# Reading a nanobody interface one mutant at a time: a DUF3168 domain-containing protein

The target is a DUF3168 domain-containing protein from Microbacteriaceae, and the binder is a nanobody; residues are numbered sequentially along each chain.

Target sequence: MGIVLASALVPTRFVDVEVLVLDFLTARIDAPVHTTVPAERPARFVRLWRNGGAAANRIVDRPQVTVEAWSTDSADAADLANRCRDLLLGAYTPMTLVRGVTEVSGPYSTPDPDTETPRYRFTVQLTVRAKR

Starting nanobody: QVQLQESGGGLVQAGGSLRLSCAASGTLDIILKMGWYRQAPGKERELVAGIGSDGFPLYADSVKGRFTISRDNAKNTVYLQMNSLKPEDTAVYYCAVYVYYRSGGGYSHQYWGQGTQVTVSS

A model of the two together, with the target as the first chain:
């Protein structure tokens, strides 16, 4: 296995924040979590992606992550979005590299333009330390 | 392909205990959640318990306090300790593993075991 060479030469680096948040939310909600809209779309799911954010320095990153809740019912989509938001703002400490989470924009309704499927979207900024 | 090796089911008297296990192998990238669903005859499949890679558990209300989920990340194995079993727990229990693949722009997929019968007699 040639994995040793890549690891030995890489300096301090930032984690994949999409994977980090995906893992966190997947464990804490009873809905599928994705980074893209699946071709075979579940009736109810959460999508998230990094929507920018810049490193403050070599050891601190400030990524912005957008989270989007889809459901067949608008009230349920809003509730799911708010649950994800509450988890990220209030219960993030198990993500040990994450030093803080702040709200960039709160949940707002943005139905899918093609199907008018209810969905709510919000954005948070994380403060994340690099792995050594 | 992903393989899920389930074990631990069977017949038990009410009030008894069983321990289910499920080991995942094959083409795995990032395992997010592992857990158990169950399906009784004439009913829809329902979540029993799930556990994220950080050890955070999620339980159905009907099993809280009686069932304990745990996982061994080094072995890609999830366990369900089922105590104080009731006839209402009788079902086929399916291991479920949720895997994230970074290739192709990133996607996730939920894999299912073949199921193991748990029967609780009074």
């Amino acid at each position: 296995m040639g994995i040793v060479l890549a690891s030995a030469l890489v300096p301090t680096r930032f984690v994949d924040v999409e994977v980090l948040v995906l893992d966190f939310l997947t464990a804490r909600i009873d809905a599928p979590v994705h980074t893209t809209v699946p071709a075979e779309r579940p009736a109810r799911f959460v999508r998230l992606w990094r929507n920018g954010g810049a490193a403050a320095n070599r050891i601190v990153d400030r990524p912005q992550v957008t989270v989007e809740a889809w459901s067949t019912d608008s009230a349920d989509a809003a509730d799911l979005a708010n649950r994800c938001r509450d988890l990220l703002l209030g219960a993030y400490t198990p993500m040990t590299l994450v030093r803080g989470v702040t709200e960039v924009s709160g949940p707002y309704s943005t139905p899918d333009p093609d199907t008018e499927t209810p969905r709510y979207r919000f954005t948070v900024q994380l403060t994340v330390r690099a792995k050594r | 392909q992903v393989q899920l090796q389930e074990s631990g089911g069977g017949l038990v008297q009410a009030g008894g205990s069983l321990r289910l296990s499920c080991a995942a192998s094959g083409t795995l990238d990032i395992i997010l959640k592992m857990g158990w669903y169950r399906q009784a005859p004439g009913k829809e499949r329902e979540l029993v318990a799930g556990i994220g890679s950080d050890g955070f558990p999620l339980y159905a209300d009907s099993v809280k306090g009686r069932f304990t989920i745990s996982r061994d990340n080094a072995k890609n194995t999830v366990y369900l300790q089922m105590n104080s079993l009731k006839p209402e727990d009788t079902a086929v229990y399916y291991c479920a593993v949720y895997v994230y693949y970074r290739s192709g722009g990133g996607y996730s997929h939920q894999y299912w075991g073949q199921g193991t019968q748990v029967t609780v007699s009074s």

Every structure, contact and change in binding below was computed, and none has been confirmed by measurement.

## S108Y

Is the target predicted to be bound less tightly after S108Y?

Prediction: Yes, less tightly. Position 108 is in CDR3, the binder's third binding loop. In the parent, the Ser108 side chain hydrogen-bonds to the backbone of the target's Val33 and to His34. Tyr108 gives up both bonds and lies against His34 instead. Elsewhere, the binder's Lys33 loses its bonds to the backbone of the target's Thr26 and Ile29, and the binder's Tyr98 loses touch with Thr26. Tyrosine is much larger than serine, so it probably disturbs its neighbors. The parent stays as it was.

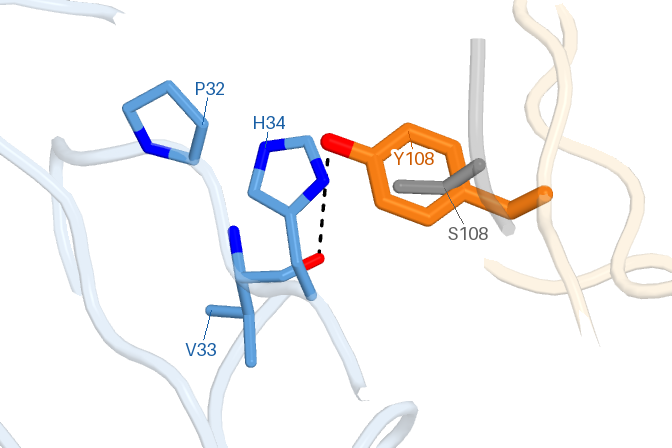
S108Y in close-up, with the old side chain in gray, the new one in orange and the target's Pro32, Val33 and His34 in blue. Each close-up shows one of several predicted models, with close polar atoms joined by dashes; the discussion ignores those that don't recur across predictions.

## F56Y

Does predicted binding survive F56Y intact?

Prediction: Yes, intact. Residue 56 is in CDR2, where Phe56 lies against the target's Arg28. Tyr56 does the same. The change adds only a hydroxyl group and keeps the aromatic ring, which is likely why so little happens. With no clear gain, the parent keeps Phe56.

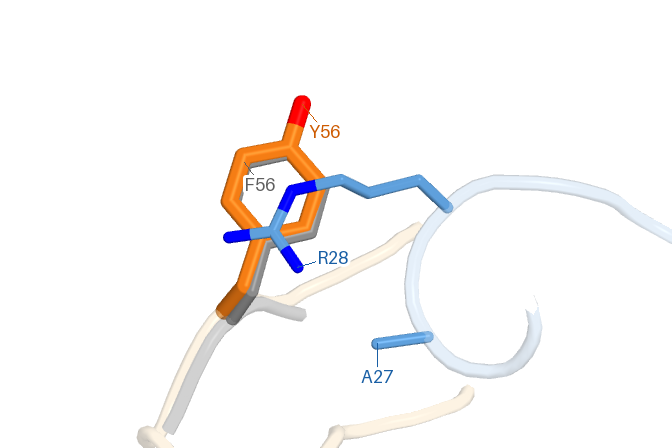
F56Y in close-up, with the target's Ala27 and Arg28.

## D54R and S108I

Before I put D54R and S108I on the order sheet, tell me: are they predicted to hurt binding to the target?

Prediction: Yes, binding suffers badly. In the parent, the binder's Asp54, in CDR2, forms a salt bridge with the target's Arg28, while Ser108 makes its hydrogen bonds to Val33 and His34. For this double mutant, the model finds no bound arrangement it can trust, so there are no new contacts to read. Arg54 would set positive charge against positive charge, a plausible cause, but the result cannot be divided between the two changes. Neither is kept.

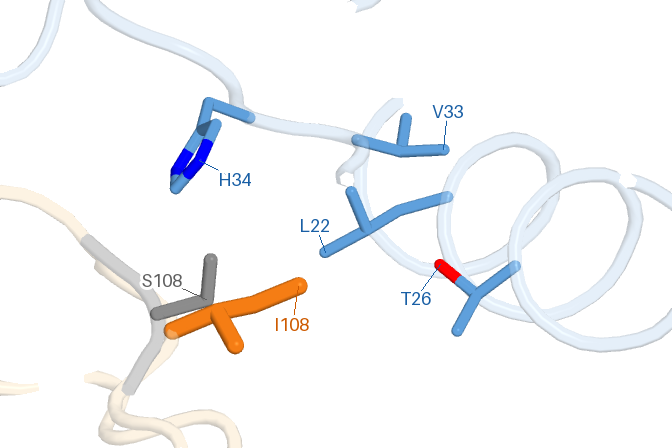
The S108I change in close-up, with the target's Leu22, Thr26, Val33 and His34.

## G52S

True or false: the G52S mutant is predicted to bind the target less tightly than the parent does.

Prediction: True, it binds far less tightly. Gly52 sits in CDR2 and makes only slight contact with the target's Ala27. Ser52 adds a small polar side chain, and the model no longer settles on a dependable pose. The parent's contacts don't explain so large a drop; perhaps there is little room for any side chain here. Gly52 stays.

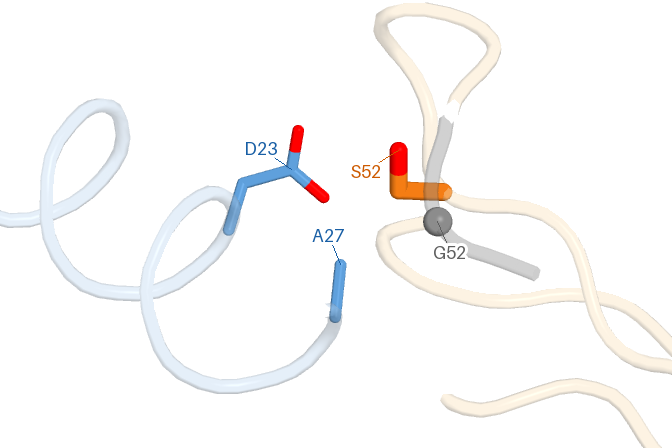
G52S in close-up, with the target's Asp23 and Ala27.

## D54N

Tell me whether D54N is predicted to leave the nanobody binding the target better or worse than the parent.

Prediction: Worse, by a wide margin. Asn54 is nearly the same size as Asp54 but carries no charge, so it cannot form the parent's salt bridge with the target's Arg28. The mutant has no reliable predicted pose. Because this is a single change that barely alters size, the lost negative charge is the likely reason. Asp54 stays.

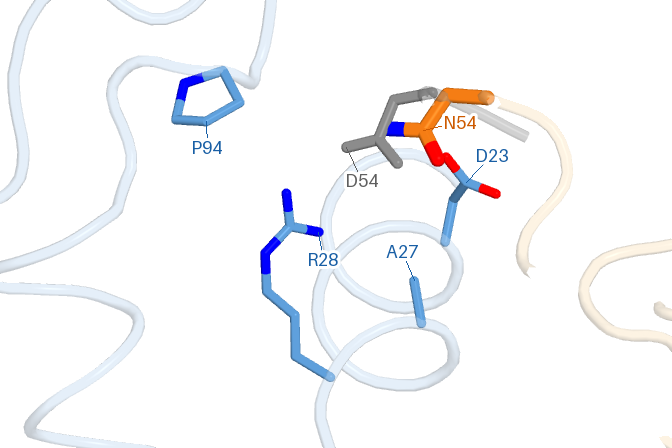
D54N in close-up, with the target's Asp23, Ala27, Arg28 and Pro94.

## Y98R

Is the target predicted to be bound less tightly after Y98R?

Prediction: No, more tightly. In the parent, Tyr98 in CDR3 touches the target's Thr26 and Pro32, and its side chain hydrogen-bonds to the backbone of Val33. Arg98 keeps only the contact with Pro32. Nearby, the backbone of the binder's Gly105 gains a hydrogen bond to the target's Thr35. On paper that looks like a poor trade, so the contacts don't really explain the improvement. Arg98 is carried forward into the new parent.

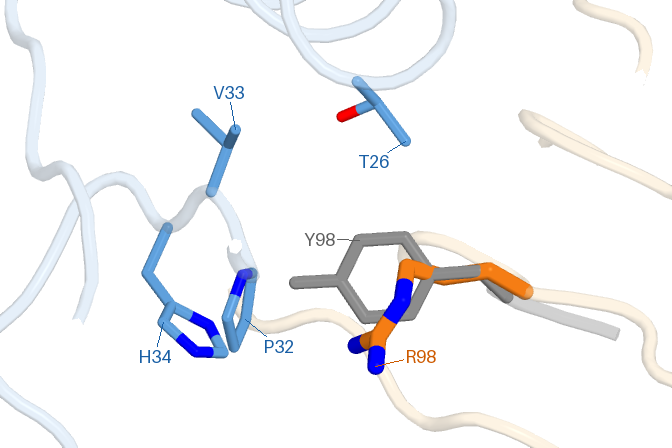
Y98R in close-up, with the target's Thr26, Pro32, Val33 and His34.

## F56L

Does predicted binding survive F56L intact?

Prediction: No, it weakens severely. Leu56 still rests against the target's Arg28, just as Phe56 does in the parent, so the contact survives in name. What goes missing is the aromatic ring. A flat ring can sit favorably against a positively charged arginine in a way leucine cannot, which probably matters here and fits the even result for tyrosine. Phe56 stays.

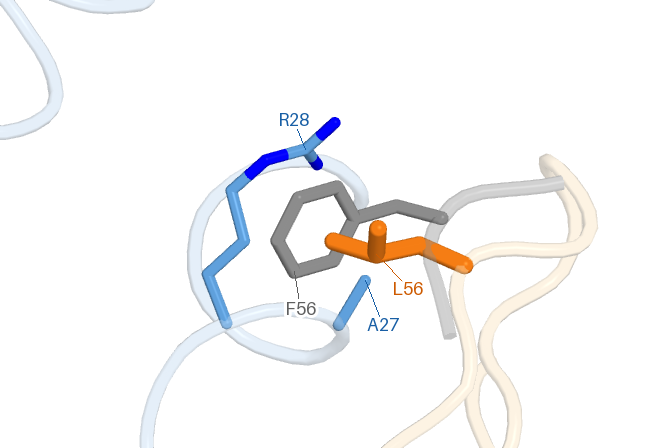
F56L in close-up, with the target's Ala27 and Arg28.

## G52E, R98S and S108G

Before I put G52E, R98S and S108G on the order sheet, tell me: are they predicted to hurt binding to the target?

Prediction: Yes, binding suffers heavily. The parent has Gly52 just grazing the target's Ala27, Arg98 against Pro32, and Ser108 bonded to the backbone of Val33. The triple mutant yields no trustworthy pose. Ser98 and Gly108 are both smaller than what they replace, so lost reach may contribute, as may the bulk and charge of Glu52. The three cannot be separated, and all are dropped.

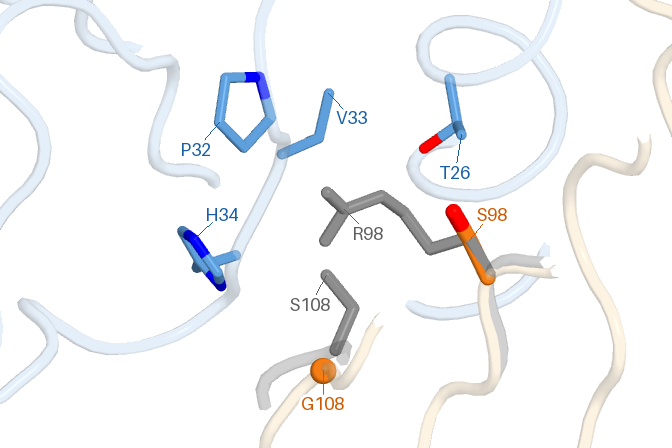
R98S and S108G in close-up, the mutant laid onto the earlier design's pose, with the target's Thr26, Pro32, Val33 and His34.

## S108L

True or false: the S108L mutant is predicted to bind the target less tightly than the parent does.

Prediction: False; binding is roughly equal. Leu108 gives up Ser108's hydrogen bond to the backbone of Val33 and settles against the target's Leu22 and His34. Meanwhile the binder's Leu32 loses contact with Thr26, and Lys33 loses its bonds to the backbone of Thr26 and Ile29. The new greasy contact may simply offset those losses. The parent keeps Ser108.

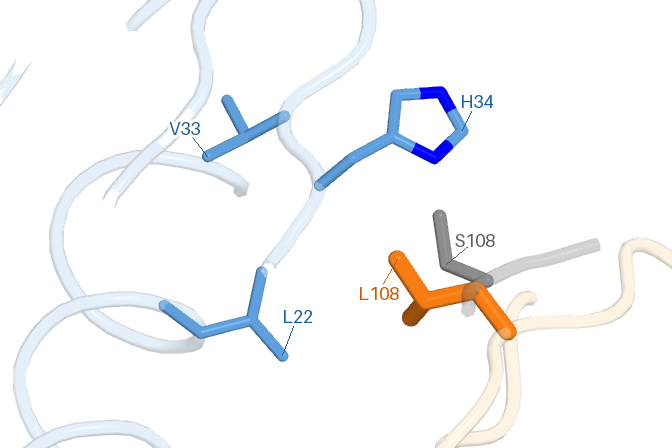
S108L in close-up, with the target's Leu22, Val33 and His34.

## D54W and L58T

Tell me whether D54W and L58T are predicted to leave the nanobody binding the target better or worse than the parent.

Prediction: Worse, and by a lot. Both positions are in CDR2. Asp54 holds the salt bridge with the target's Arg28, while Leu58 only skims Ala27. With Trp54 and Thr58, no pose can be relied on. Tryptophan has no negative charge to offer Arg28, a likely problem given D54N, though the part played by L58T remains unknown. The parent is unchanged.

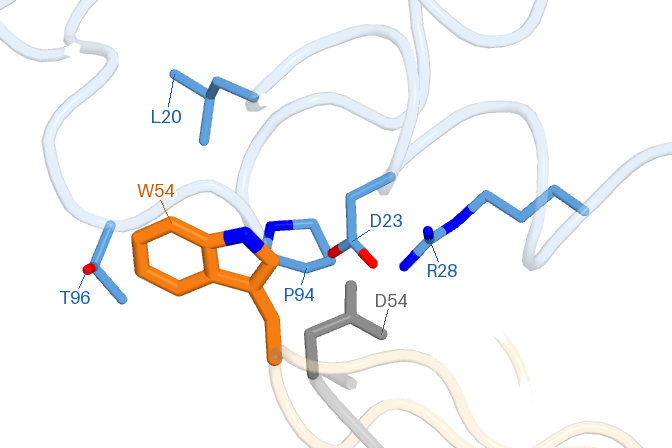
The D54W change in close-up, with the target's Leu20, Asp23, Arg28, Pro94 and Thr96.

## K33S

Is the target predicted to be bound less tightly after K33S?

Prediction: Yes, far less tightly. Lys33 is in CDR1. Its side chain lies along the target's Thr26 and hydrogen-bonds to the backbone of Thr26 and Ile29. With Ser33, the model gives no firm pose. Serine is much shorter and uncharged, so it probably cannot stand in for lysine's reach. Lys33 stays.

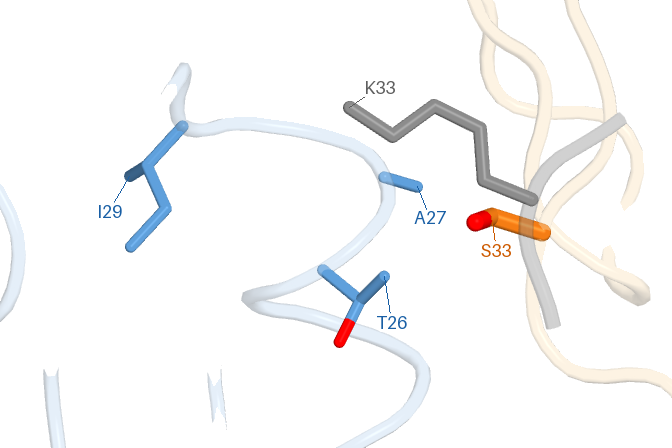
K33S in close-up, with the target's Thr26, Ala27 and Ile29.

## F56Y, now beside Arg98

Does predicted binding survive F56Y intact in the current parent?

Prediction: Yes, intact. Tyr56 again takes over Phe56's place against the target's Arg28. The binder's Leu47, a framework residue outside the loops, also gains contact with the target's Asp30, with no clear benefit. As before, keeping the aromatic ring probably keeps the binding. The parent retains Phe56.

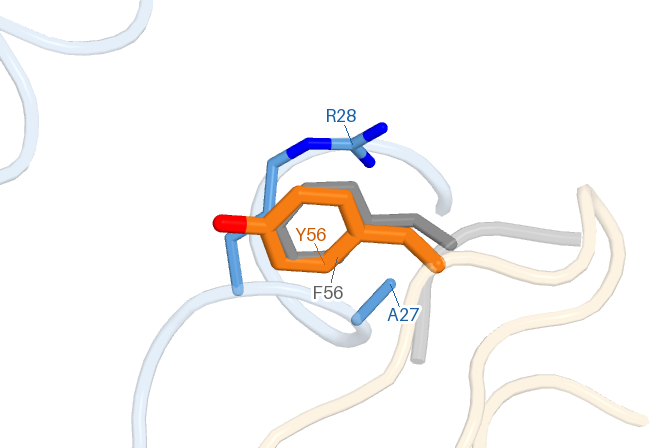
F56Y in the Arg98 parent, with the target's Ala27 and Arg28.

## Y107Q and S108V

Before I put Y107Q and S108V on the order sheet, tell me: are they predicted to hurt binding to the target?

Prediction: No, they actually help. Tyr107 merely brushes the target's His34, and Gln107 makes no lasting contact. Val108 swaps Ser108's bond to the Val33 backbone for contact with Leu22 and His34. The backbone bond from Gly105 to Thr35 is lost. Leu108 reached the same two target residues without a gain, so that contact alone is not the answer; smaller valine may fit with less disturbance. Y107Q could also contribute. Both changes join Arg98 in the new parent.

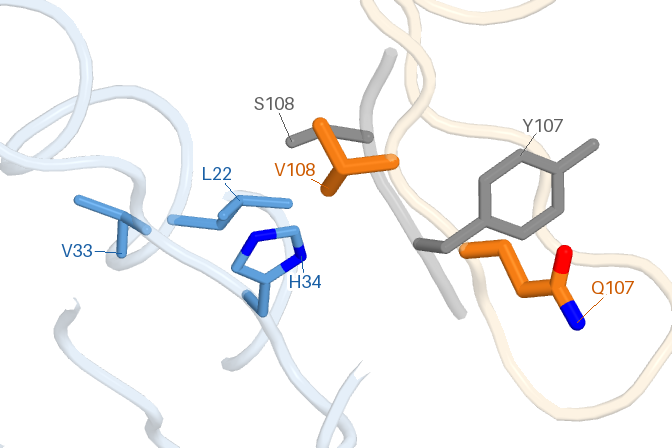
Y107Q and S108V in close-up, with the target's Leu22, Val33 and His34.

## F56Y, V99I and G106E

True or false: the F56Y, V99I and G106E mutant is predicted to bind the target less tightly than the parent does.

Prediction: False; it binds more tightly. Tyr56 keeps Phe56's contacts with the target's Ala27 and Arg28, and residue 99 has no steady contact before or after. At 106, glycine's backbone bond to Thr36 gives way to a glutamate that touches Pro38 and whose side chain bonds to the backbone of Ala39. Gln107 gains a bond to Thr35. In exchange, the binder's Ile30 leaves Val19 and Tyr100 lets go of Thr35. Glutamate's longer, polar side chain may account for some of the gain, but the trio was not tested apart. All three changes are carried forward.

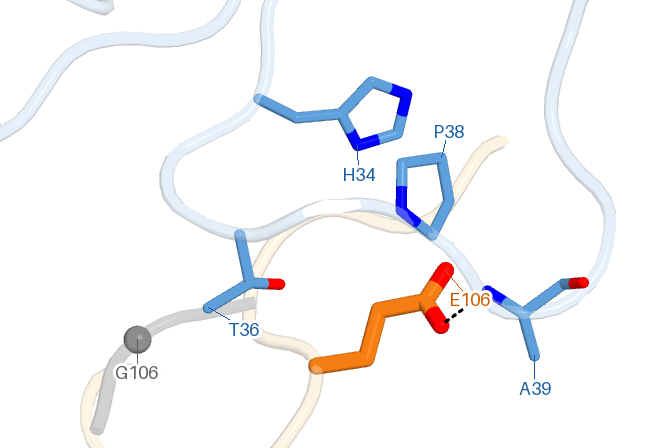
G106E in close-up, the old binder laid onto the new pose, with the target's His34, Thr36, Pro38 and Ala39.

## G52A and S53H

Tell me whether G52A and S53H are predicted to leave the nanobody binding the target better or worse than the parent.

Prediction: Worse, by a large margin. Ala52 lightly touches the target's Asp23 and Ala27. Ser53's hydrogen bond to Asp23 is replaced by one from His53's backbone. Ile30 regains Val19, but Leu32 loses Thr26, Lys33 loses its bond to the Thr26 backbone, and Leu58 loses Asp30. The binder's Asp54 also bonds through its backbone to Asp23, bringing two negative charges close together, which may be part of the trouble. The two changes cannot be told apart, and neither is kept.

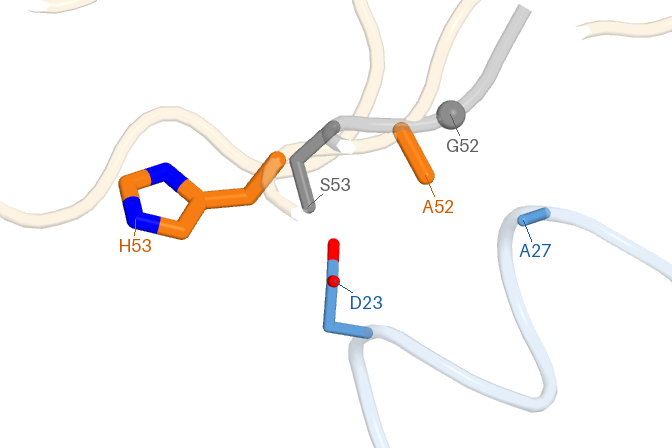
G52A and S53H in close-up, with the target's Asp23 and Ala27.

## The best design

The best design is the parent that last trial started from. It carries F56Y, Y98R, V99I, G106E, Y107Q and S108V, and is predicted to bind far more tightly than the starting nanobody.

Final nanobody: QVQLQESGGGLVQAGGSLRLSCAASGTLDIILKMGWYRQAPGKERELVAGIGSDGYPLYADSVKGRFTISRDNAKNTVYLQMNSLKPEDTAVYYCAVRIYYRSGGEQVHQYWGQGTQVTVSS

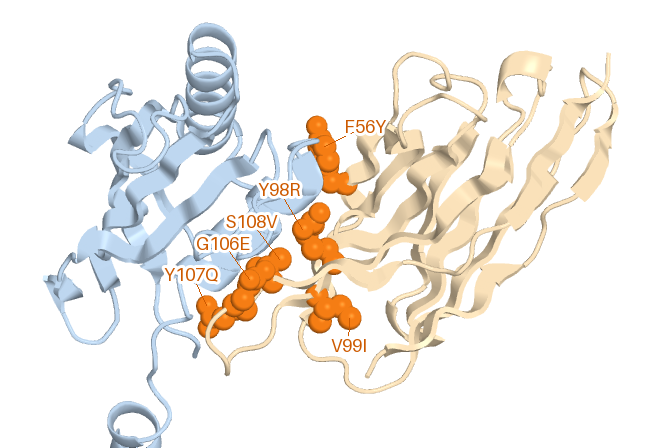
The whole final complex, with the target in pale blue, the binder in pale orange and the side chains that differ from the start as orange spheres.

## What this target wants from a binder

The predictions favor building around the target's Arg28. Keep a negative charge at binder position 54: removing it alone was costly, and both other replacements failed in company. Put an aromatic at 56, where phenylalanine and tyrosine look interchangeable and leucine does not.

Keep Lys33 for its reach to Thr26. Leave position 52 as glycine: serine alone did badly, and alanine and glutamate did badly alongside other changes. Ser53, bonded to Asp23, is best left alone too, though histidine was tried only together with G52A.

In CDR3, arginine is favored over tyrosine at 98, even if the contacts don't say why. At 108, aim for a modest greasy side chain facing Leu22 and His34. Valine came with a gain, shared with Y107Q; leucine matched serine, and bulky tyrosine lost ground. Glutamate at 106 and glutamine at 107 look promising for reaching Ala39 and Thr35, but neither was tested alone.

Above all, avoid losing the charge at 54, the aromatic ring at 56 or the long side chain at 33, and avoid adding bulk at 52.